# An antibody Fv against the StuA APSES domain

The target is the APSES-type DNA-binding domain of StuA, a developmental regulator in the fungus Emericella nidulans. The site combines helices, loops and a little strand, with both hydrophobic and charged side chains.

Target sequence: RVTATLWEDEGSLCYQVEAKGVCVARREDNGMINGTKLLNVAGMTRGRRDGILKSEKVRNVVKIGPMHLKGVWIPFDRALEFANKEKITDLLYPLFVQHISNLLYHP

Starting Fv: VH: EVQLVQSGAEVKKPGESLKISCKGSGYSFTNYYIGWVRQMPGKGLEWMGIISPGTGFTRYSPSFQGQVTISADKSITTAYLQWSSLKASDTAMYYCARSYLDDAFQYWGQGTLVTVSS VL: DIVMTQTPLSSPVTLGQPASISCRSSQSDPLARLLASYSWLQQRPGQPPRLLIYDISNRFSGVPDRFSGSGAGTDFTLKISRVEAEDVGVYYCMQSSFYLTTFGGGTKVEIK

Folding the sequences together gives this model.
């Protein structure tokens, strides 16, 4: 159940998937994924999550905007690695589908 | 307009090193992956590996792991394929191709013919 | 490791007649199947490959509508409804999953 919104500040579509009550987003333009929300699905403590994300070489911190868009955004390949390591890829698999727009929910 | 322009044909001897290039233009280089594909004379396509220039992430086909090095220099929007010691069996056409993430290759370079002979 | 088994190896076709190319993936992991990208490439003589079909059935920009793709599970088909002289070349199926890509062995389409 994939939804999409326009992220006007960034000029990109964002696709969203919910797992364990957490909404995780992927931006269309570069494939970056909200790593903060991703690691929340894994059930990490704030301290562990923040420590992992601070060590990422490529990241973008978003502090303002809708709740599910706030956080530390990381590249798609890194997000997929974390999802695999934490064994949550099957909970979030629509987020990693290459042509994610094909999975858009139509109300 | 998206373009991938590869370096020119090479004639080499066994044991020599070689680095061929693939320069991307007309798009945000760090937003896409670059893959390398070998085609030996009269044969099919063989995937060699892929790189994310934005992160440096690389993945190699098991057949090519340890045989070549894939790299990129994002400051000049260029990906590279490199051998430390060429063999005659490396004689082939080499293509670079661009994908959005791990998806279909929408754009292809013109190819670089590498000939390795004594 | 994933194998894409492509048949036939050669497809001589009378001009204006249909051609059909099949490809089968050896991928057994259900999650990898769901995440996989499937596509078809055309390589005309002396040219680089070009994308024809992506995501199983979607024609890439500029590809004539005589080309169509279909598939389910691990079996995929490329069809050319009416082969033209410009369709001569080698066709490859392609699968990508978890940053590993595999090509089929190729099918040579030629006019008989």
């Amino acid at each position: 159940r994939v939804t999409a919104t326009l992220w006007e500040d960034e000029g990109s579509l964002c696709y969203q998937v919910e797992a364990k009550g957490v909404c995780v987003a992927r931006r269309e333009d570069n494939g970056m994924i909200n790593g903060t929300k991703l690691l929340n699905v894994a059930g990490m403590t704030r301290g562990r999550r923040d420590g992992i994300l601070k060590s990422e070489k490529v990241r973008n911190v978003v502090k303002i905007g809708p709740m599910h868009l706030k956080g530390v955004w990381i590249p798609f390949d890194r997000a997929l690695e974390f999802a695999n390591k934490e064994k949550i890829t099957d909970l979030l698999y629509p987020l990693f589908v290459q042509h994610i727009s094909n999975l858009l929910y139509h109300p | 307009e998206v373009q991938l322009v590869q370096s020119g044909a090479e004639v080499k001897k066994p044991g020599e090193s070689l680095k061929i290039s693939c320069k991307g233009s007309g798009y945000s280089f760090t937003n896409y992956y670059i893959g390398w594909v070998r085609q030996m004379p009269g044969k099919g396509l063989e995937w060699m590996g892929i790189i994310s220039p934005g992160t440096g992430f690389t993945r190699y086909s098991p057949s090519f792991q340890g045989q070549v090095t894939i790299s990129a220099d994002k400051s000049i929007t260029t990906a590279y394929l490199q051998w430390s010691s060429l063999k005659a069996s490396d004689t082939a056409m080499y293509y670079c191709a661009r994908s959005y993430l791990d998806d279909a290759f929408q754009y292809w370079g013109q190819g670089t013919l590498v000939t390795v002979s004594s | 490791d994933i194998v894409m088994t492509q048949t036939p190896l050669s497809s001589p076709v009378t001009l204006g007649q249909p051609a059909s190319i099949s490809c089968r993936s050896s991928q057994s992991d259900p999650l990898a199947r769901l995440l996989a990208s499937y596509s078809w490439l055309q390589q005309r003589p002396g040219q680089p490959p070009r994308l024809l079909i992506y995501d199983i059935s979607n024609r890439f920009s500029g590809v004539p509508d005589r080309f169509s793709g279909s598939g389910a599970g691990t079996d995929f088909t490329l069809k050319i409804s009416r082969v033209e002289a410009e369709d001569v070349g080698v066709y490859y199926c392609m699968q990508s999953s978890f940053y590993l890509t595999t090509f089929g062995g190729g099918t040579k389409v030629e006019i008989k």

HC and LC mark the binder's heavy and light chains, each numbered sequentially rather than by an antibody scheme. All structures and outcomes here come from computational prediction, not experiment. Each round is compared with the reference, the best design so far.

## LC L34I + L35Y

What happens when two CDR-L1 leucines become isoleucine and tyrosine? Both rest against target Tyr93, and LC Leu35 also meets target Phe96 and Val97.

The variant is a poorer predicted binder than the starting design and has no reliable pose. This hydrophobic patch may prefer leucine's shape, though neither substitution can be blamed alone.

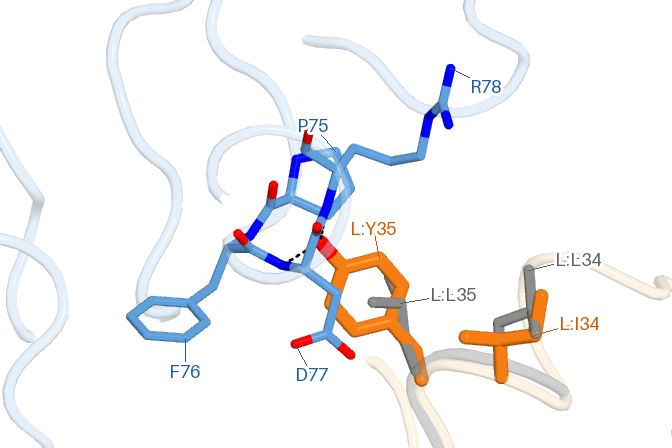
LC L34I + L35Y with the old binder overlaid on the new pose, showing old side chains in gray, new ones in orange and target Pro75, Phe76, Asp77 and Arg78 in blue. Dashes in these pictures mark polar contacts in a single prediction; only those that persist from model to model count as bonds in the text.

## HC D103L

Can leucine replace HC Asp103, a CDR-H3 residue that lies against target Gln98 and His99 and hydrogen-bonds to the histidine?

Leucine makes a poorer predicted binder. The Fv's placement becomes uncertain, plausibly because a hydrocarbon side chain cannot satisfy these polar neighbors.

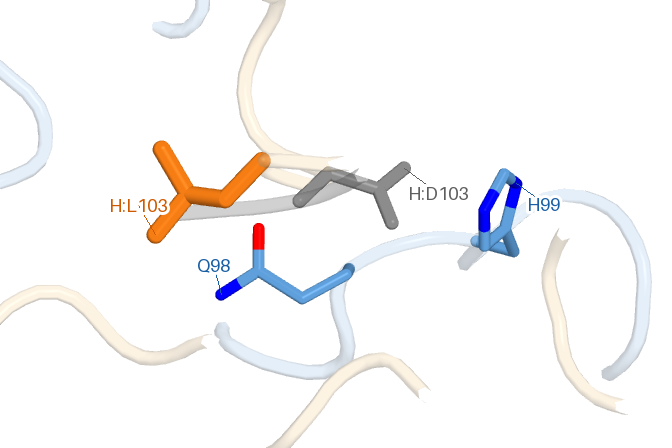
HC D103L with target Gln98 and His99.

## HC T55K

How does lysine fare in place of HC Thr55, which touches target Pro75 from CDR-H2?

The result is a poorer predicted binder, so the starting design remains the reference. No dependable pose emerges, and a long, positive side chain may be hard to accommodate here.

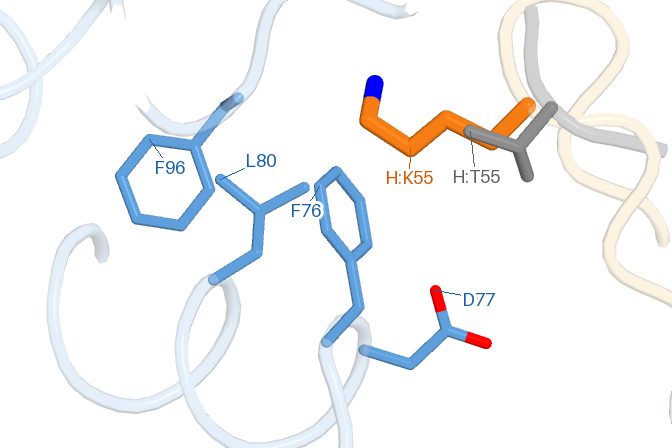
HC T55K with target Phe76, Asp77, Leu80 and Phe96, the old binder overlaid on the new pose.

## HC D102L

HC Asp102 in CDR-H3 hydrogen-bonds to target Gln98 through its own backbone, so what does a leucine side chain change?

It gives a better predicted binder, which becomes the reference. The backbone bond persists, while LC Tyr99 stops resting against target Asp77. No new contact explains the gain, but shedding a charge near target Phe76 may make this position easier to bury.

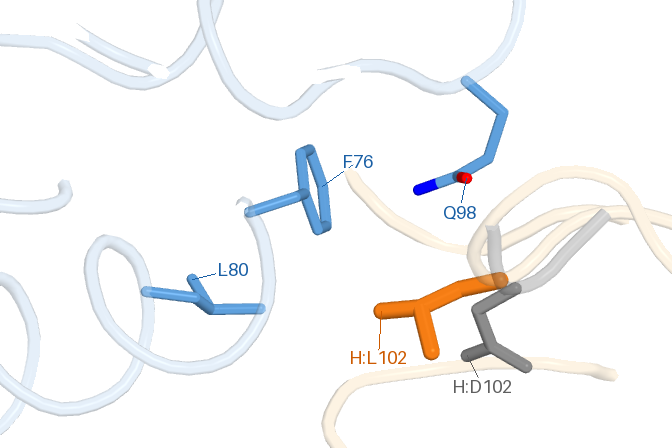
HC D102L with target Phe76, Leu80 and Gln98.

## HC D103G

What if glycine removes the HC Asp103 side chain that meets target Gln98 and His99?

This design is a slightly poorer predicted binder. Glycine's backbone hydrogen-bonds to target Gln98, and the pose shifts: HC Thr55 leaves target Val58 and Pro75 for Asn30 and Met32, and HC Tyr33 loses its hydrogen bond to target Asp77. The new contacts may partly offset losing target His99.

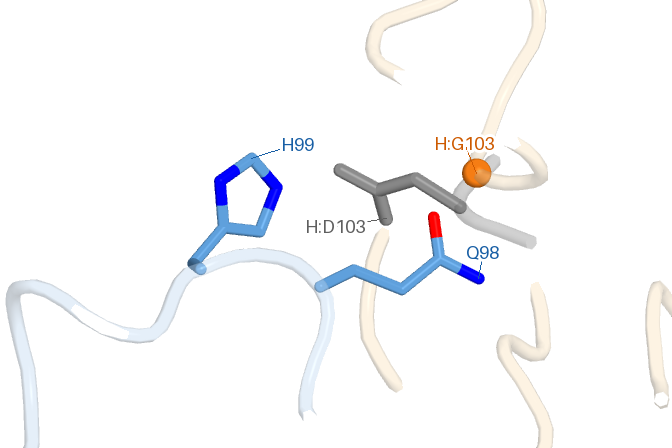
HC D103G with target Gln98 and His99.

## HC R59K + D103S

What comes of pairing lysine at HC 59 with serine at HC 103? HC Arg59 in CDR-H2 forms a salt bridge with target Glu81, while HC Asp103 holds target Gln98 and His99.

Together they yield a poorer predicted binder, with no trustworthy pose. Losing aspartate is a plausible cause, given the other substitutions there, but lysine may also contribute.

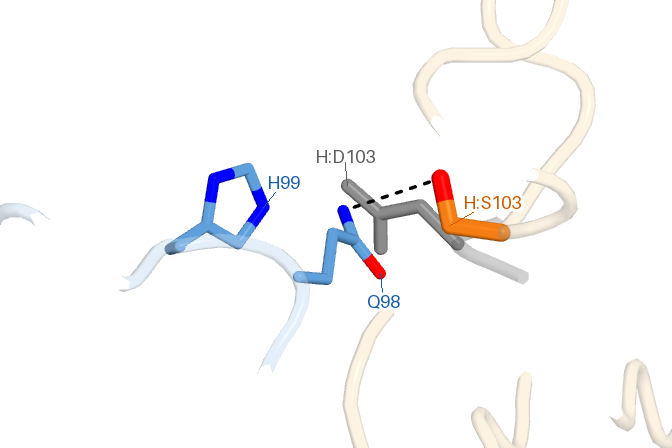
HC D103S with target Gln98 and His99.

## HC Y32K + T55S

How does the Fv respond to lysine at HC 32 and serine at HC 55? HC Tyr32 in CDR-H1 has no consistent target contact, and HC Thr55 now touches target Val58 and Pro75.

A better predicted binder results, and both substitutions join HC D102L in the reference. HC Lys32 hydrogen-bonds to the backbone of target Asp29. HC Ser55 gives up target Val58, keeps Pro75 and hydrogen-bonds to Asp77. Either new bond, or both, could account for the gain.

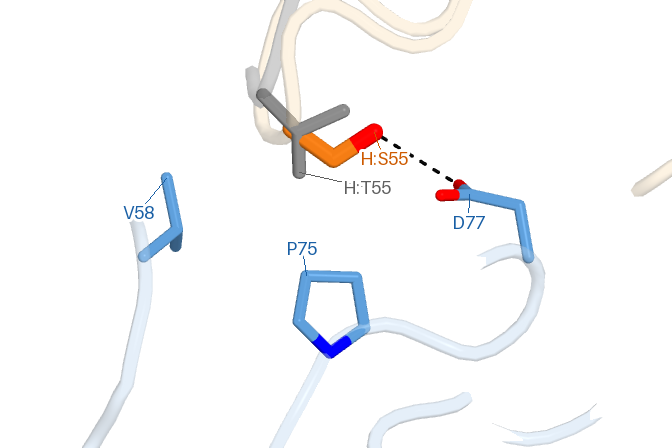
HC T55S with target Val58, Pro75 and Asp77.

## HC L102F

What does phenylalanine do in place of HC Leu102, which in this reference touches target Phe76 and retains its backbone bond to Gln98?

The variant is a better predicted binder and is carried forward. Both contacts remain. HC Tyr100 also settles against target Glu28, while target Gln98 gains contact with LC Ser37 and a hydrogen bond to the LC Leu35 backbone. The ring may fit target Phe76 more fully, helping to seat the neighboring loops.

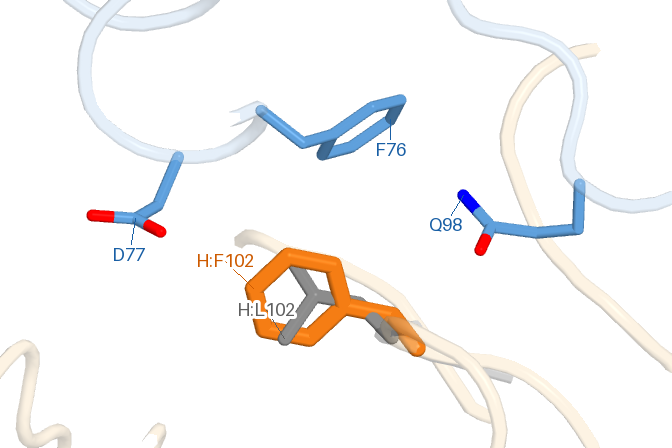
HC L102F with target Phe76, Asp77 and Gln98.

## HC F57N

HC Phe57 in CDR-H2 lies against target Asp77, so how does a polar asparagine compare?

It produces a poorer predicted binder. Asparagine keeps the contact and adds a hydrogen bond to target Asp77, yet HC Tyr100 no longer rests on target Glu28, nor LC Ser37 on target Gln98. The bond probably cannot make up for the ring's broad surface.

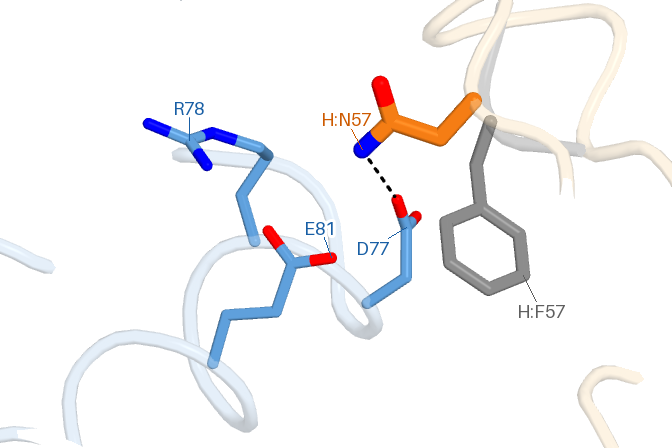
HC F57N with target Asp77, Arg78 and Glu81.

## HC F57L

Can leucine, hydrophobic but not aromatic, stand in for HC Phe57 against target Asp77?

This is probably a poorer predicted binder, and phenylalanine stays. Leucine touches target Asp77 and Glu81, but the contacts with target Glu28 and Gln98 that arrived with HC L102F disappear. A flat ring may matter more here than hydrophobicity alone.

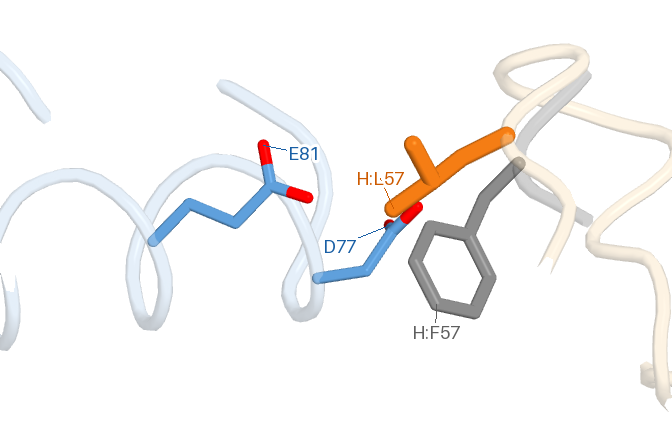
HC F57L with target Asp77 and Glu81.

## HC S55R

What follows when arginine replaces HC Ser55, which touches target Pro75 and hydrogen-bonds to the acidic Asp77?

The Fv becomes a far poorer predicted binder. Arginine forms a salt bridge with target Asp77 and touches Val58 and Pro75, but also meets the positive target Arg78. Elsewhere, CDR-H3 loses contacts, including the bond from HC Asp103 to target His99. Bulk and charge repulsion are likely causes, consistent with the earlier lysine.

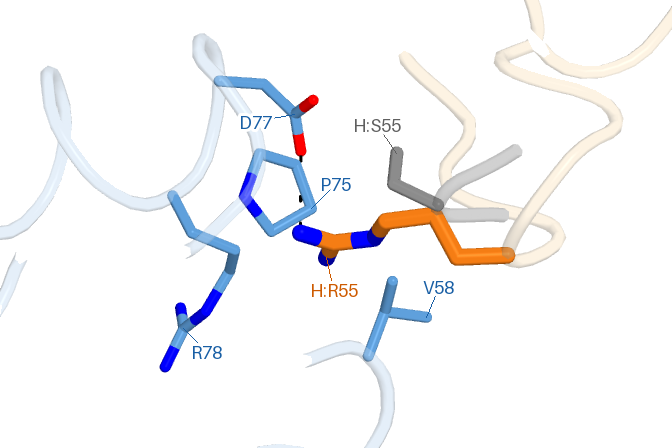
HC S55R with target Val58, Pro75, Asp77 and Arg78.

## HC F102P

How does proline serve in place of HC Phe102, which rests on target Phe76 and bonds through its backbone to Gln98?

A far poorer predicted binder emerges, without a reliable pose. Proline lacks both the aromatic ring and a backbone NH, and its rigidity may distort CDR-H3.

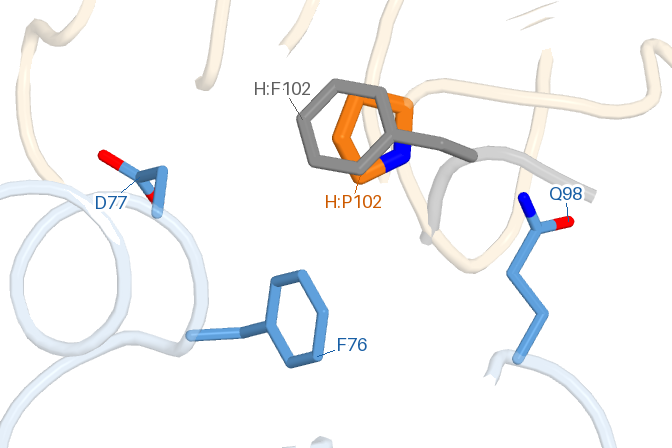
HC F102P with target Phe76, Asp77 and Gln98.

## HC G54V + LC L34I

What is the effect of valine at HC 54 together with isoleucine at LC 34? HC Gly54 in CDR-H2 only grazes target Val58, and LC Leu34 leans on target Tyr93.

The pair probably makes a poorer predicted binder, so the reference stands. Both local contacts persist, but CDR-H1 gains contacts with target Asp29 and Asn30 while CDR-H3 loses some with target Arg26, Glu28 and Gly31. That exchange may be unfavorable, though it cannot be traced to either substitution.

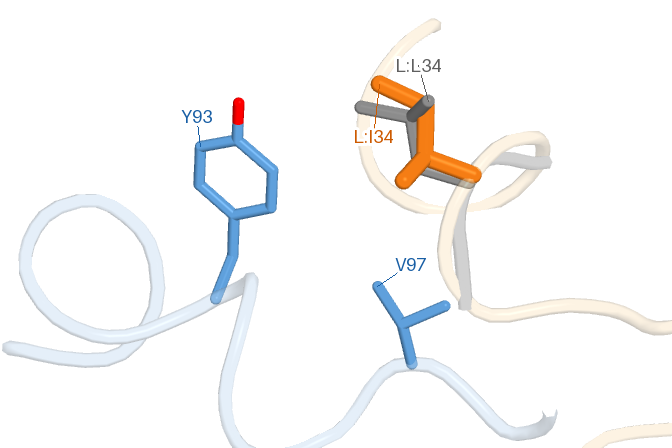
LC L34I with target Tyr93 and Val97.

## HC L101G

What happens when glycine replaces HC Leu101, a CDR-H3 residue nestled against target Gly31 and Phe76?

The design is a far poorer predicted binder and cannot be placed with confidence. Glycine probably leaves a hydrophobic gap and loosens the loop.

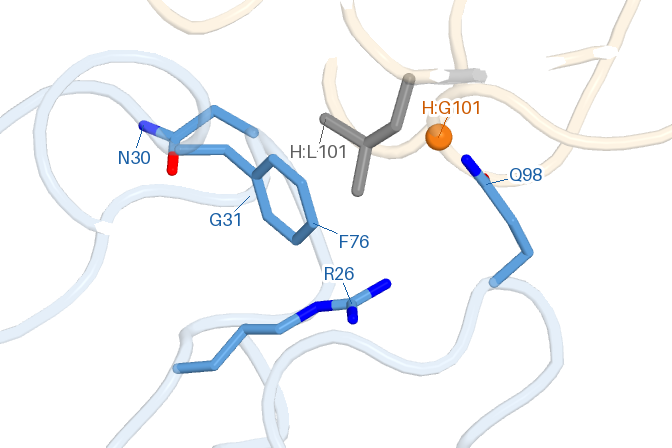
HC L101G with target Arg26, Asn30, Gly31, Phe76 and Gln98.

## HC Y32K + T55S + D102F

The best design in the series carries these substitutions, with HC 102 reaching phenylalanine by way of leucine. It is a far better predicted binder than the start, and its interface is modelled with confidence.

Final Fv: VH: EVQLVQSGAEVKKPGESLKISCKGSGYSFTNKYIGWVRQMPGKGLEWMGIISPGSGFTRYSPSFQGQVTISADKSITTAYLQWSSLKASDTAMYYCARSYLFDAFQYWGQGTLVTVSS VL: DIVMTQTPLSSPVTLGQPASISCRSSQSDPLARLLASYSWLQQRPGQPPRLLIYDISNRFSGVPDRFSGSGAGTDFTLKISRVEAEDVGVYYCMQSSFYLTTFGGGTKVEIK

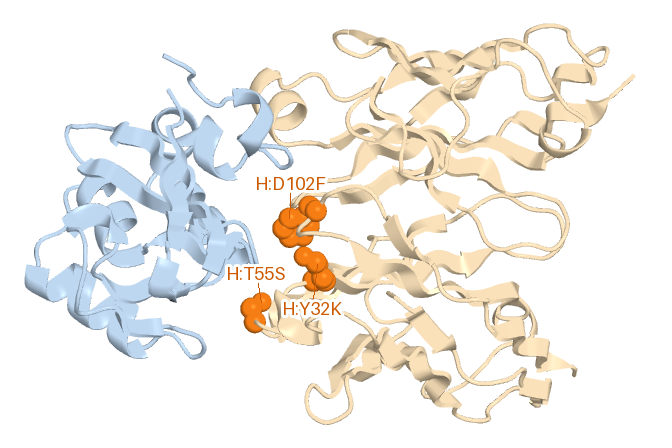
The whole final complex, with the target in pale blue, the binder in pale orange and the side chains of HC Y32K + T55S + D102F as orange spheres.

## What does this target want from a binder?

The predictions favor a hydrophobic CDR-H3 center, with HC Leu101 and an aromatic HC Phe102 against target Phe76. Polar contacts flank it: HC Tyr100 bonds to target Arg26 and Glu28, the HC 102 backbone to target Gln98, and HC Asp103 to target His99.

Around target Pro75 and Asp77, they favor a small hydroxyl side chain at HC 55 and a ring at HC 57, although serine's benefit is never separated from that of HC Lys32. LC Leu31, Leu34 and Leu35 cover the patch around target Tyr93. LC Tyr54, Asp55, Phe98 and Tyr99 add contacts but are never varied.

The predictions argue against long, positive side chains at HC 55, glycine at HC 101, aspartate or proline at HC 102, and replacing HC Asp103. They also show that a new hydrogen bond or salt bridge need not help when contacts elsewhere are lost.